# Fitting a helical minibinder to a TusA family sulfurtransferase

A cysteine on a loop, followed directly by a proline, is the landmark of this site. The target is a TusA family sulfurtransferase from an Actinomycetota bacterium, and the binder is a 68-residue helical minibinder.

Target sequence: MSQSSEAEEVVIDARGLVCPHPVIALAQAANRAEPGSRLVLLADDPVATTDVPAWCRMREAQLLEVDRRPDHWRFVVSTTRPEGR

Starting binder sequence: SEEDALRIFAIFLDFLIEGYEKADISEARKAYEKLVRLAKEKGYYELEEMIKRTFERFVKLVKKKKAQ

Predicted complex (target, then binder):
Amino acid sequence: MSQSSEAEEVVIDARGLVCPHPVIALAQAANRAEPGSRLVLLADDPVATTDVPAWCRMREAQLLEVDRRPDHWRFVVSTTRPEGR
Amino acid sequence: SEEDALRIFAIFLDFLIEGYEKADISEARKAYEKLVRLAKEKGYYELEEMIKRTFERFVKLVKKKKAQ
């Protein structure tokens, strides 16, 4: 069957959690993910709209999407990292 | 400025992530004390409040992790 995705999506459901827990969960998932993976964080704590960009900036990760949903936020983050430069 | 406050909070979060991973709050506590003071000195009162509330929750998270 079709299992040909080269870039995996890892979903981190952090709804119901408050800062700093969602960004800690994101960081742990990023640490386990292969380079180039997409991490999808679901969070309903509005502080995540501050935490996630801050984390991306510190880790040189790319914040690809920020989607506002009726009862949560959806963040799509890429762990793509150039070879150390 | 808003950018400056965001940078300070990002530094704080990095200490929390590291401390949670190691199940050790000591370095995060030191960072907390310095960054709360810095936020006060810069007049960033909303940042100060966020740092305080975030640190309280962080301590509880580490405690829960250690209990596992």
């Amino acid at each position: 069957m079709s299992q040909s995705s080269e870039a995996e999506e890892v979903v981190i459901d952090a709804r119901g959690l408050v800062c700093p827990h969602p960004v800690i969960a994101l960081a742990q998932a990023a640490n386990r993910a292969e380079p180039g993976s997409r991490l999808v964080l679901l969070a309903d704590d509005p502080v995540a709209t501050t935490d996630v960009p801050a984390w991306c900036r510190m880790r040189e990760a790319q914040l690809l999407e920020v989607d506002r949903r009726p009862d949560h936020w959806r963040f799509v983050v890429s762990t793509t990292r150039p070879e150390g430069r | 400025s808003e950018e400056d406050a965001l940078r300070i909070f990002a530094i704080f979060l990095d200490f929390l992530i590291e401390g949670y991973e190691k199940a050790d709050i000591s370095e995060a506590r030191k960072a907390y004390e310095k960054l709360v003071r810095l936020a006060k000195e810069k007049g960033y009162y909303e940042l100060e409040e966020m740092i305080k509330r975030t640190f309280e929750r962080f301590v509880k998270l580490v405690k829960k992790k250690k209990a596992q």

All structures and binding effects here are computed, and none has been measured.

At the start, binder helix 3 covers the target loop at Val18, Cys19 and Pro20, along with the adjoining His21. Binder helix 1 lies across two target helices, one bearing Ile24, Ala27 and Gln28, the other Asp51, Ala54, Trp55, Arg57 and Met58. Each mutant is made from the running best and compared with it.

## Around the cysteine loop

The first mutant changes binder Ile17 to Thr and binder Arg57 to Asn. Ile17, on helix 1, rests against target Ala27 and Trp55, while the arginine, on helix 3, lies against target Val18. The pair is predicted to bind better, and both edits carry forward. Thr17 keeps only the Ala27 contact, Asn57 hydrogen-bonds to the backbone of target Cys19, and binder Glu21 gains a hydrogen bond to target Gln28. A short amide anchoring the loop backbone is a plausible reason, though this mutant cannot separate the edits.

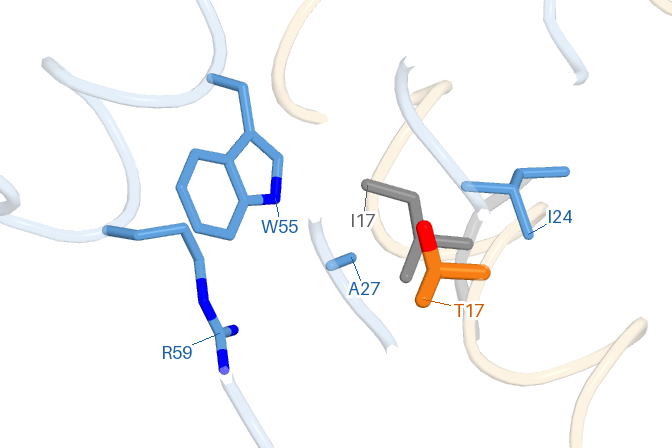
Binder Ile17 to Thr, with the old side chain in gray, the new one in orange, and target Ile24, Ala27, Trp55 and Arg59 in blue. Throughout, dashed lines are the polar contacts of just the one model drawn; the text follows the consensus of the predictions, so the two can differ.

Next come binder Ile11 to Ala and Leu61 to Tyr. Ile11, on helix 1, only grazes target Met58, and Leu61, on helix 3, sits against target His21. Predicted binding is greatly reduced, so neither edit is kept. The mutant cannot be placed reliably on the target, leaving no new contacts to inspect. The tyrosine may fit poorly beside His21, or the alanine may remove packing within the binder.

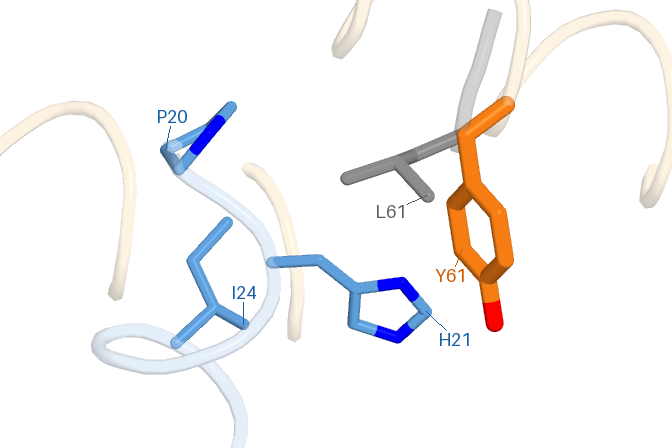
Binder Leu61 to Tyr, overlaid on the earlier design's pose, near target Pro20, His21 and Ile24.

Binder Leu61 to Thr probes the same contact with target His21 in a single edit. The result is a large predicted loss, and Leu61 stays. Again no trustworthy binding arrangement emerges. Threonine is shorter, more polar and less comfortable in a helix, so leucine's reach and helical preference probably both matter.

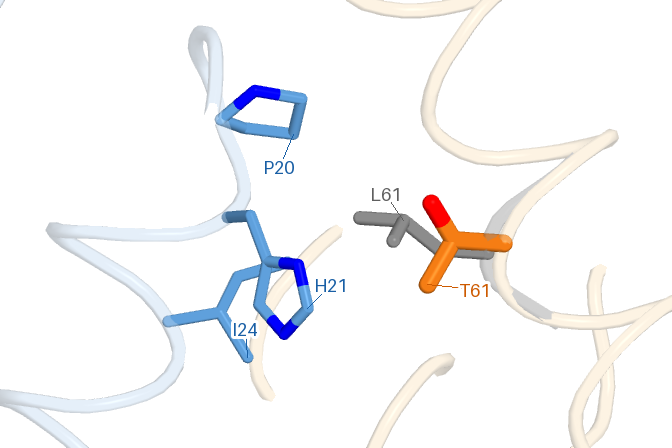
Binder Leu61 to Thr, superimposed on the earlier design's pose, with target Pro20, His21 and Ile24.

The following mutant combines binder Arg7 to Glu with Met50 to Gln. Arg7, on helix 1, has no persistent partner in the running best, and Met50, on helix 3, brushes target Val47. Predicted binding is improved, and both edits are adopted. Gln50 settles against Val47 and binder Thr17 picks up target Ile24, although binder Glu21 loses its hydrogen bond. Glu7 makes no lasting contact, but the arginine it replaces lies near target Arg57 in the starting design. Closer packing or reduced charge repulsion could each contribute.

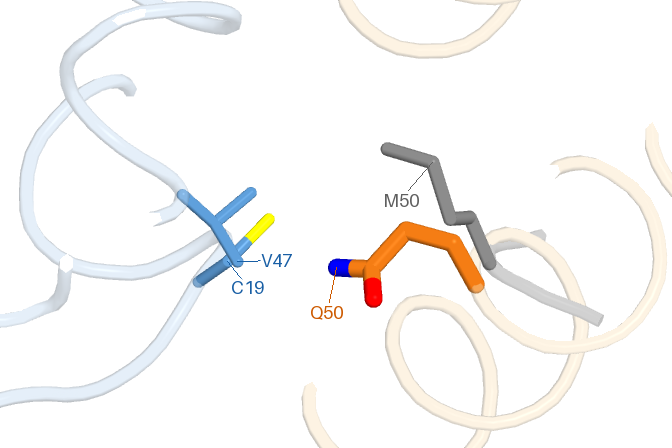
Binder Met50 to Gln beside target Cys19 and Val47.

Binder Phe58 to Leu replaces a helix 3 ring that lies against target Pro20. This is predicted to weaken binding, so Phe58 remains. The leucine only skims target Pro20 and Ile24. Binder Leu13 gains target Val23 and Trp55, but binder Thr17 loses target Ile24 and Ala27. Aromatic faces pair well with proline rings, and removing this one may also shift how helix 1 sits.

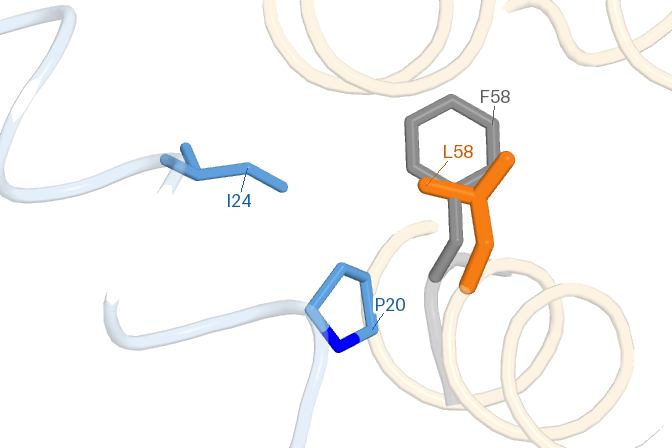
Binder Phe58 to Leu next to target Pro20 and Ile24.

## The Ala54 and Met58 patch and outlying positions

On helix 1, binder Ala10 to Leu is paired with Glu21 to Asp. Ala10 nestles against target Ala54 and Met58, while Glu21 lightly touches target Asn31. The mutant is predicted to bind much worse and is dropped. There is no dependable model of its complex, so any explanation is tentative: leucine may crowd the target helix, and aspartate may destabilize the binder's.

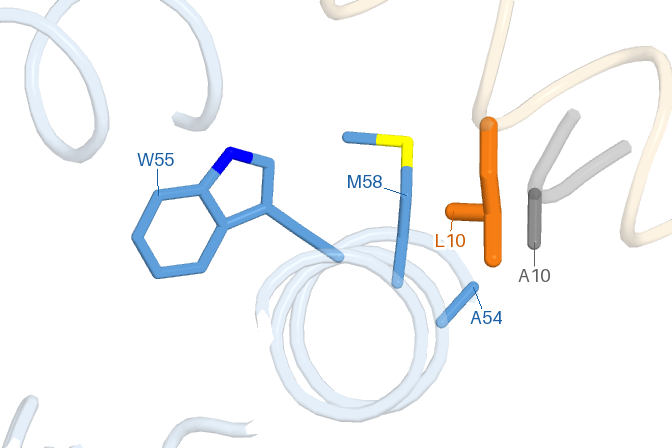
Binder Ala10 to Leu with target Ala54, Trp55 and Met58.

Binder Glu33 to Arg reverses a charge on helix 2, at a position with no regular target contact. Predicted binding is essentially unchanged, and the edit is not kept. Arg33 finds no partner either, and binder Ala10 loses its contact with target Met58. The position is probably too remote for its charge to matter much.

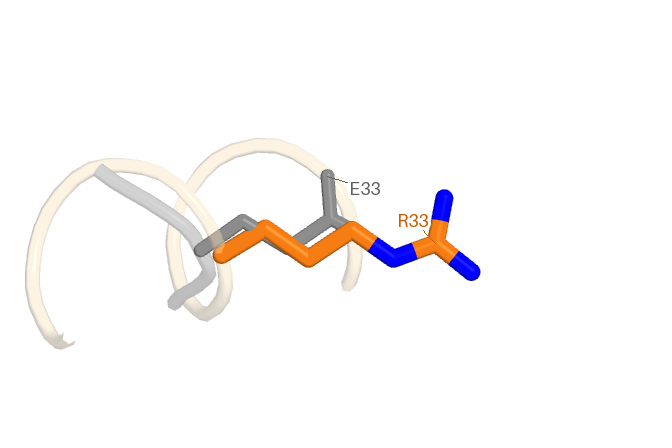
Binder Glu33 to Arg, with no target residue close enough to be drawn.

Another mutant takes binder Ala10 to Tyr and Glu18 to Phe. The alanine meets target Ala54 and Met58, whereas Glu18, further along helix 1, has no consistent partner. A large predicted loss follows, and the running best stands. Tyr10 still touches both target residues and Phe18 engages none, but binder Thr17 comes away from target Ile24 and Ala27. A bulky ring at position 10 may prop the helix off the surface.

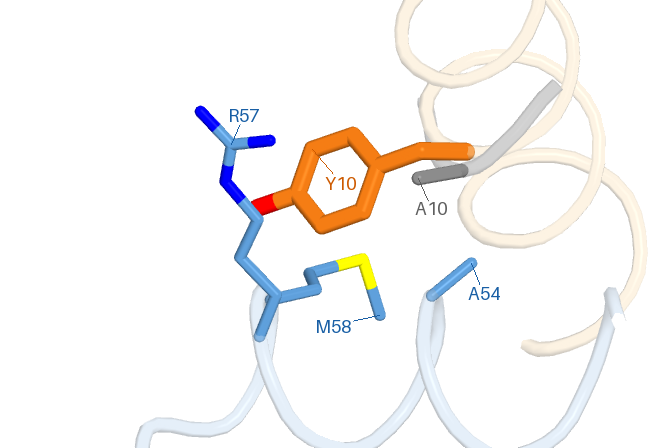
Binder Ala10 to Tyr near target Ala54, Arg57 and Met58.

Binder Ala10 to Leu and Glu18 to Gln revisit those positions, one facing target Ala54 and Met58 and the other free of the target. Predicted binding is reduced, and both edits are discarded. Leu10 holds Ala54 but not Met58, Gln18 remains unengaged, and binder Thr17 loses target Ile24. Since the edit at 18 is mild, crowding at 10 is the likelier cause.

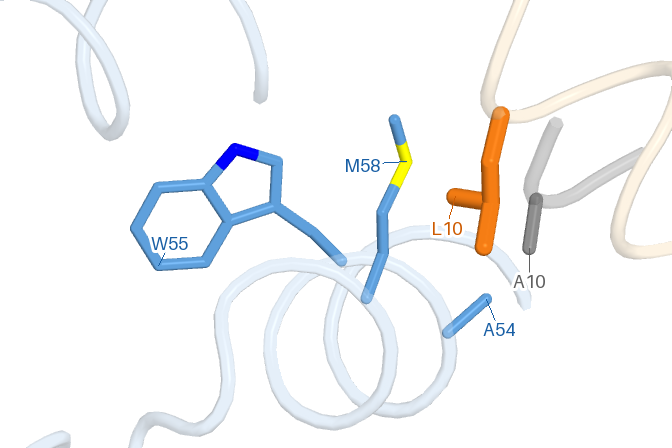
Binder Ala10 to Leu, drawn alongside target Ala54, Trp55 and Met58.

## The middle of helix 1

Binder Leu13 to Phe enlarges a side chain that rests on target Asp51. The mutant is predicted to bind worse, and Leu13 is retained. Phe13 reaches target Pro20 and Val23 as well as Asp51, while binder Leu61 loses a contact with Pro20. The ring may win its extra contacts by disturbing the fit of helix 3, a reminder that touching more of the target need not help.

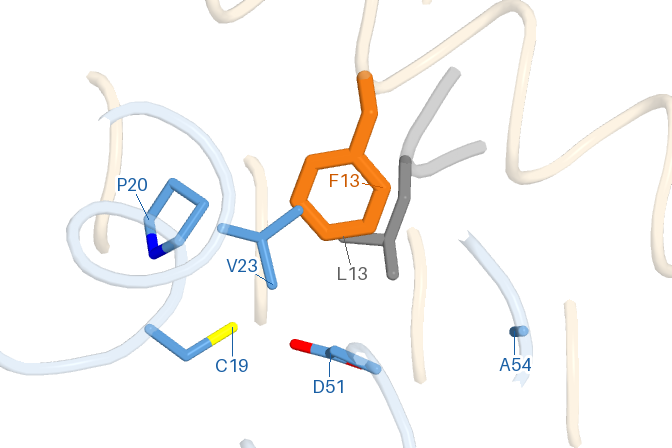
Binder Leu13 to Phe among target Cys19, Pro20, Val23, Asp51 and Ala54.

Binder Ala10 to Leu with Leu13 to Gln alters the contact with target Ala54 and Met58 together with the one on target Asp51. This is predicted to weaken binding sharply, and neither edit survives. Leu10 keeps both neighbors, but Gln13 makes only glancing contact with target Val23, Asp51 and Trp55. Lost nonpolar packing at 13 may add to crowding at 10.

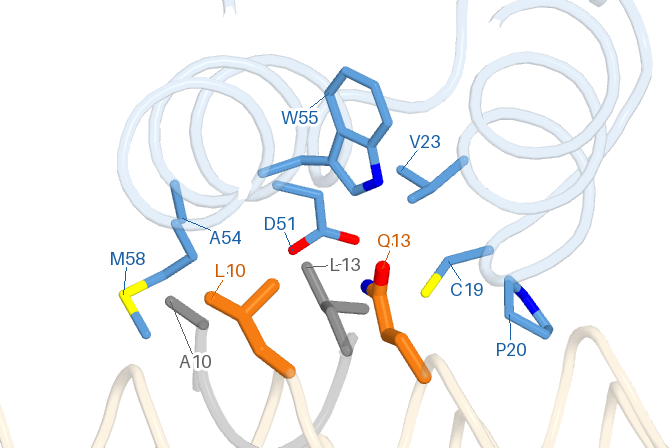
Binder Ala10 to Leu and Leu13 to Gln, with target residues including Val23, Asp51, Ala54, Trp55 and Met58.

Binder Thr17 to Ile puts the starting residue back where threonine now touches target Ile24 and Ala27. It gives a predicted gain and becomes the running best. Ile17 has the same partners, and binder Leu61 loses contact with target Pro20, so the contacts alone do not explain it. Isoleucine probably suits this nonpolar patch better than a hydroxyl does. That also suggests binder Asn57 drives the first mutant's gain, although the surrounding sequence now differs.

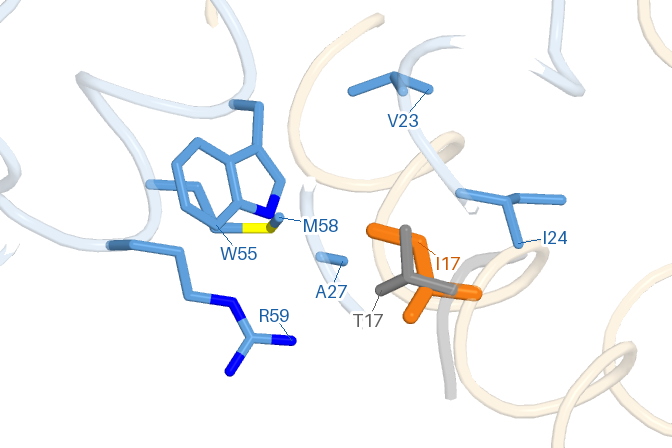
Binder Thr17 to Ile, with target residues including Val23, Ile24, Ala27 and Trp55.

## Along the target helix from Thr50 to Arg57

Binder Phe9 to Leu trims a helix 1 residue lying over target Thr50 and Asp51. The edit is predicted to strengthen binding and is carried forward. Leu9 sits against target Thr50 and Ala54, and binder Gln50 gains a hydrogen bond to target Asp51. Removing the ring seems to let a polar partner reach the carboxylate.

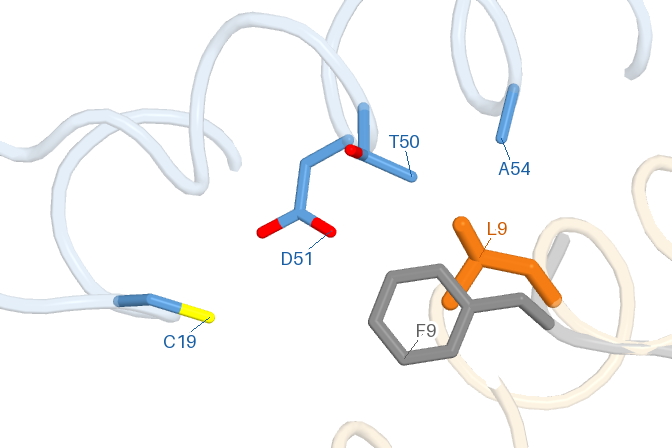
Binder Phe9 to Leu beside target Cys19, Thr50, Asp51 and Ala54.

One turn earlier, binder Leu6 to Phe changes a residue touching target Ala54 and Arg57. Predicted binding stays about the same, and the edit is left out. Phe6 keeps both contacts and adds target Pro53. This edge of the site apparently has room for a ring but gains little from it.

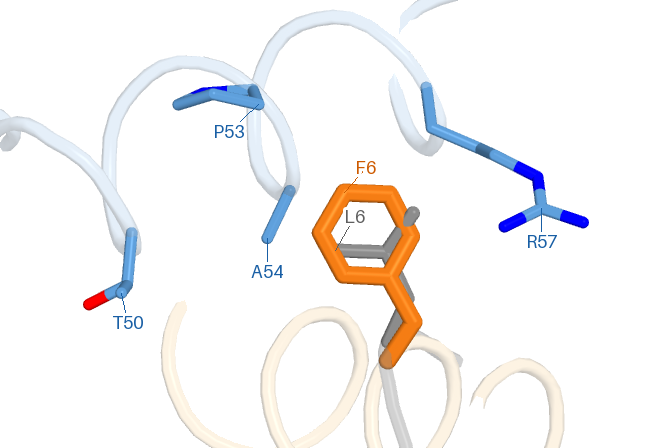
Binder Leu6 to Phe near target Thr50, Pro53, Ala54 and Arg57.

Binder Leu13 to Tyr and Phe58 to Trp enlarge the residues on target Asp51 and Pro20, respectively. The combination is predicted to bind far worse and is set aside. Tyr13 touches both target residues and hydrogen-bonds to Asp51, while Trp58 stays on Pro20. These contacts do not account for the loss. Too much bulk around the proline would fit the Phe13 result, but neither edit is tested alone.

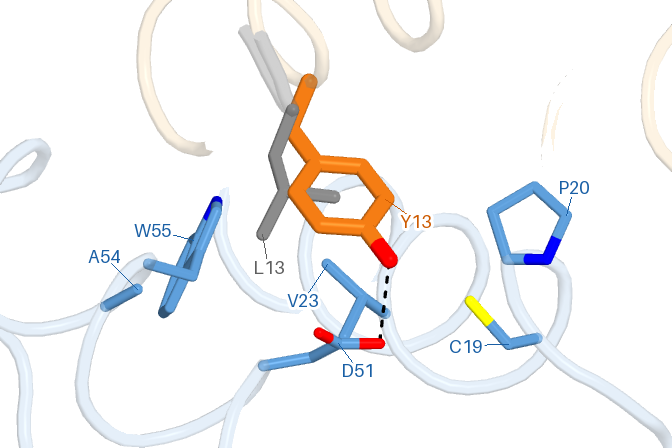
Binder Leu13 to Tyr, with target residues including Pro20, Val23, Asp51 and Trp55.

Binder Leu6 to Glu comes with Leu38 to Lys. Leu6 lies against target Ala54 and Arg57, and Leu38, on helix 2, has no sustained target contact. Predicted binding is improved, and both edits are kept. Glu6 preserves the packing and adds a salt bridge to target Arg57, while Lys38 stays off the target. The charge pair is the most visible explanation, though a contribution from Lys38 cannot be excluded.

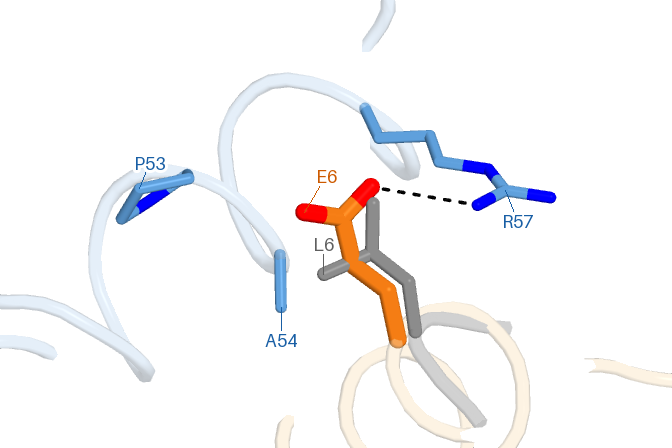
Binder Leu6 to Glu with target Pro53, Ala54 and Arg57.

## The interface as a whole

The overall best design carries Leu6 to Glu, Arg7 to Glu, Phe9 to Leu, Leu38 to Lys, Met50 to Gln and Arg57 to Asn, with binder position 17 back at Ile. It is predicted to bind far better than the start, and its interface is modelled with confidence.

Final binder sequence: SEEDAEEILAIFLDFLIEGYEKADISEARKAYEKLVRKAKEKGYYELEEQIKRTFENFVKLVKKKKAQ

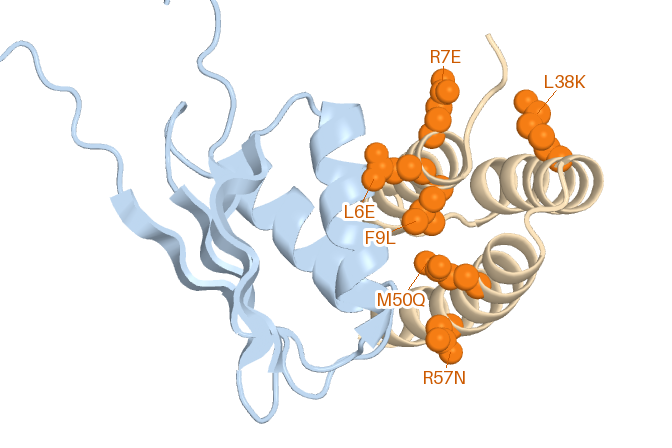
The whole final complex, with the target in pale blue, the binder in pale orange, and side chains that differ from the start as orange spheres.

The predictions favor a closely fitted nonpolar center. On binder helix 1, that means leucines at 9 and 13 near target Thr50 and Asp51, a small Ala10 against target Ala54 and Met58, and Ile17 on target Ile24 and Ala27. On helix 3, it means an aromatic Phe58 over target Pro20 and Leu61 against target His21. Binder Leu16 on target Pro20 and binder Tyr20 on target Ile24 and Gln28 complete the surface, though neither is varied.

Around that center, the favored designs offer specific polar partners: binder Glu6 for target Arg57, binder Gln50 for target Thr50 and Asp51, and binder Asn57 for the backbone of target Cys19. Each arrives with a second edit, so its individual value is inferred.

The predictions argue against shrinking binder Phe58 to Leu, putting Thr at 61, or placing an aromatic ring at 13. Bulk at binder position 10 also looks unfavorable, since every mutant enlarging it shows a predicted loss, though always alongside another edit.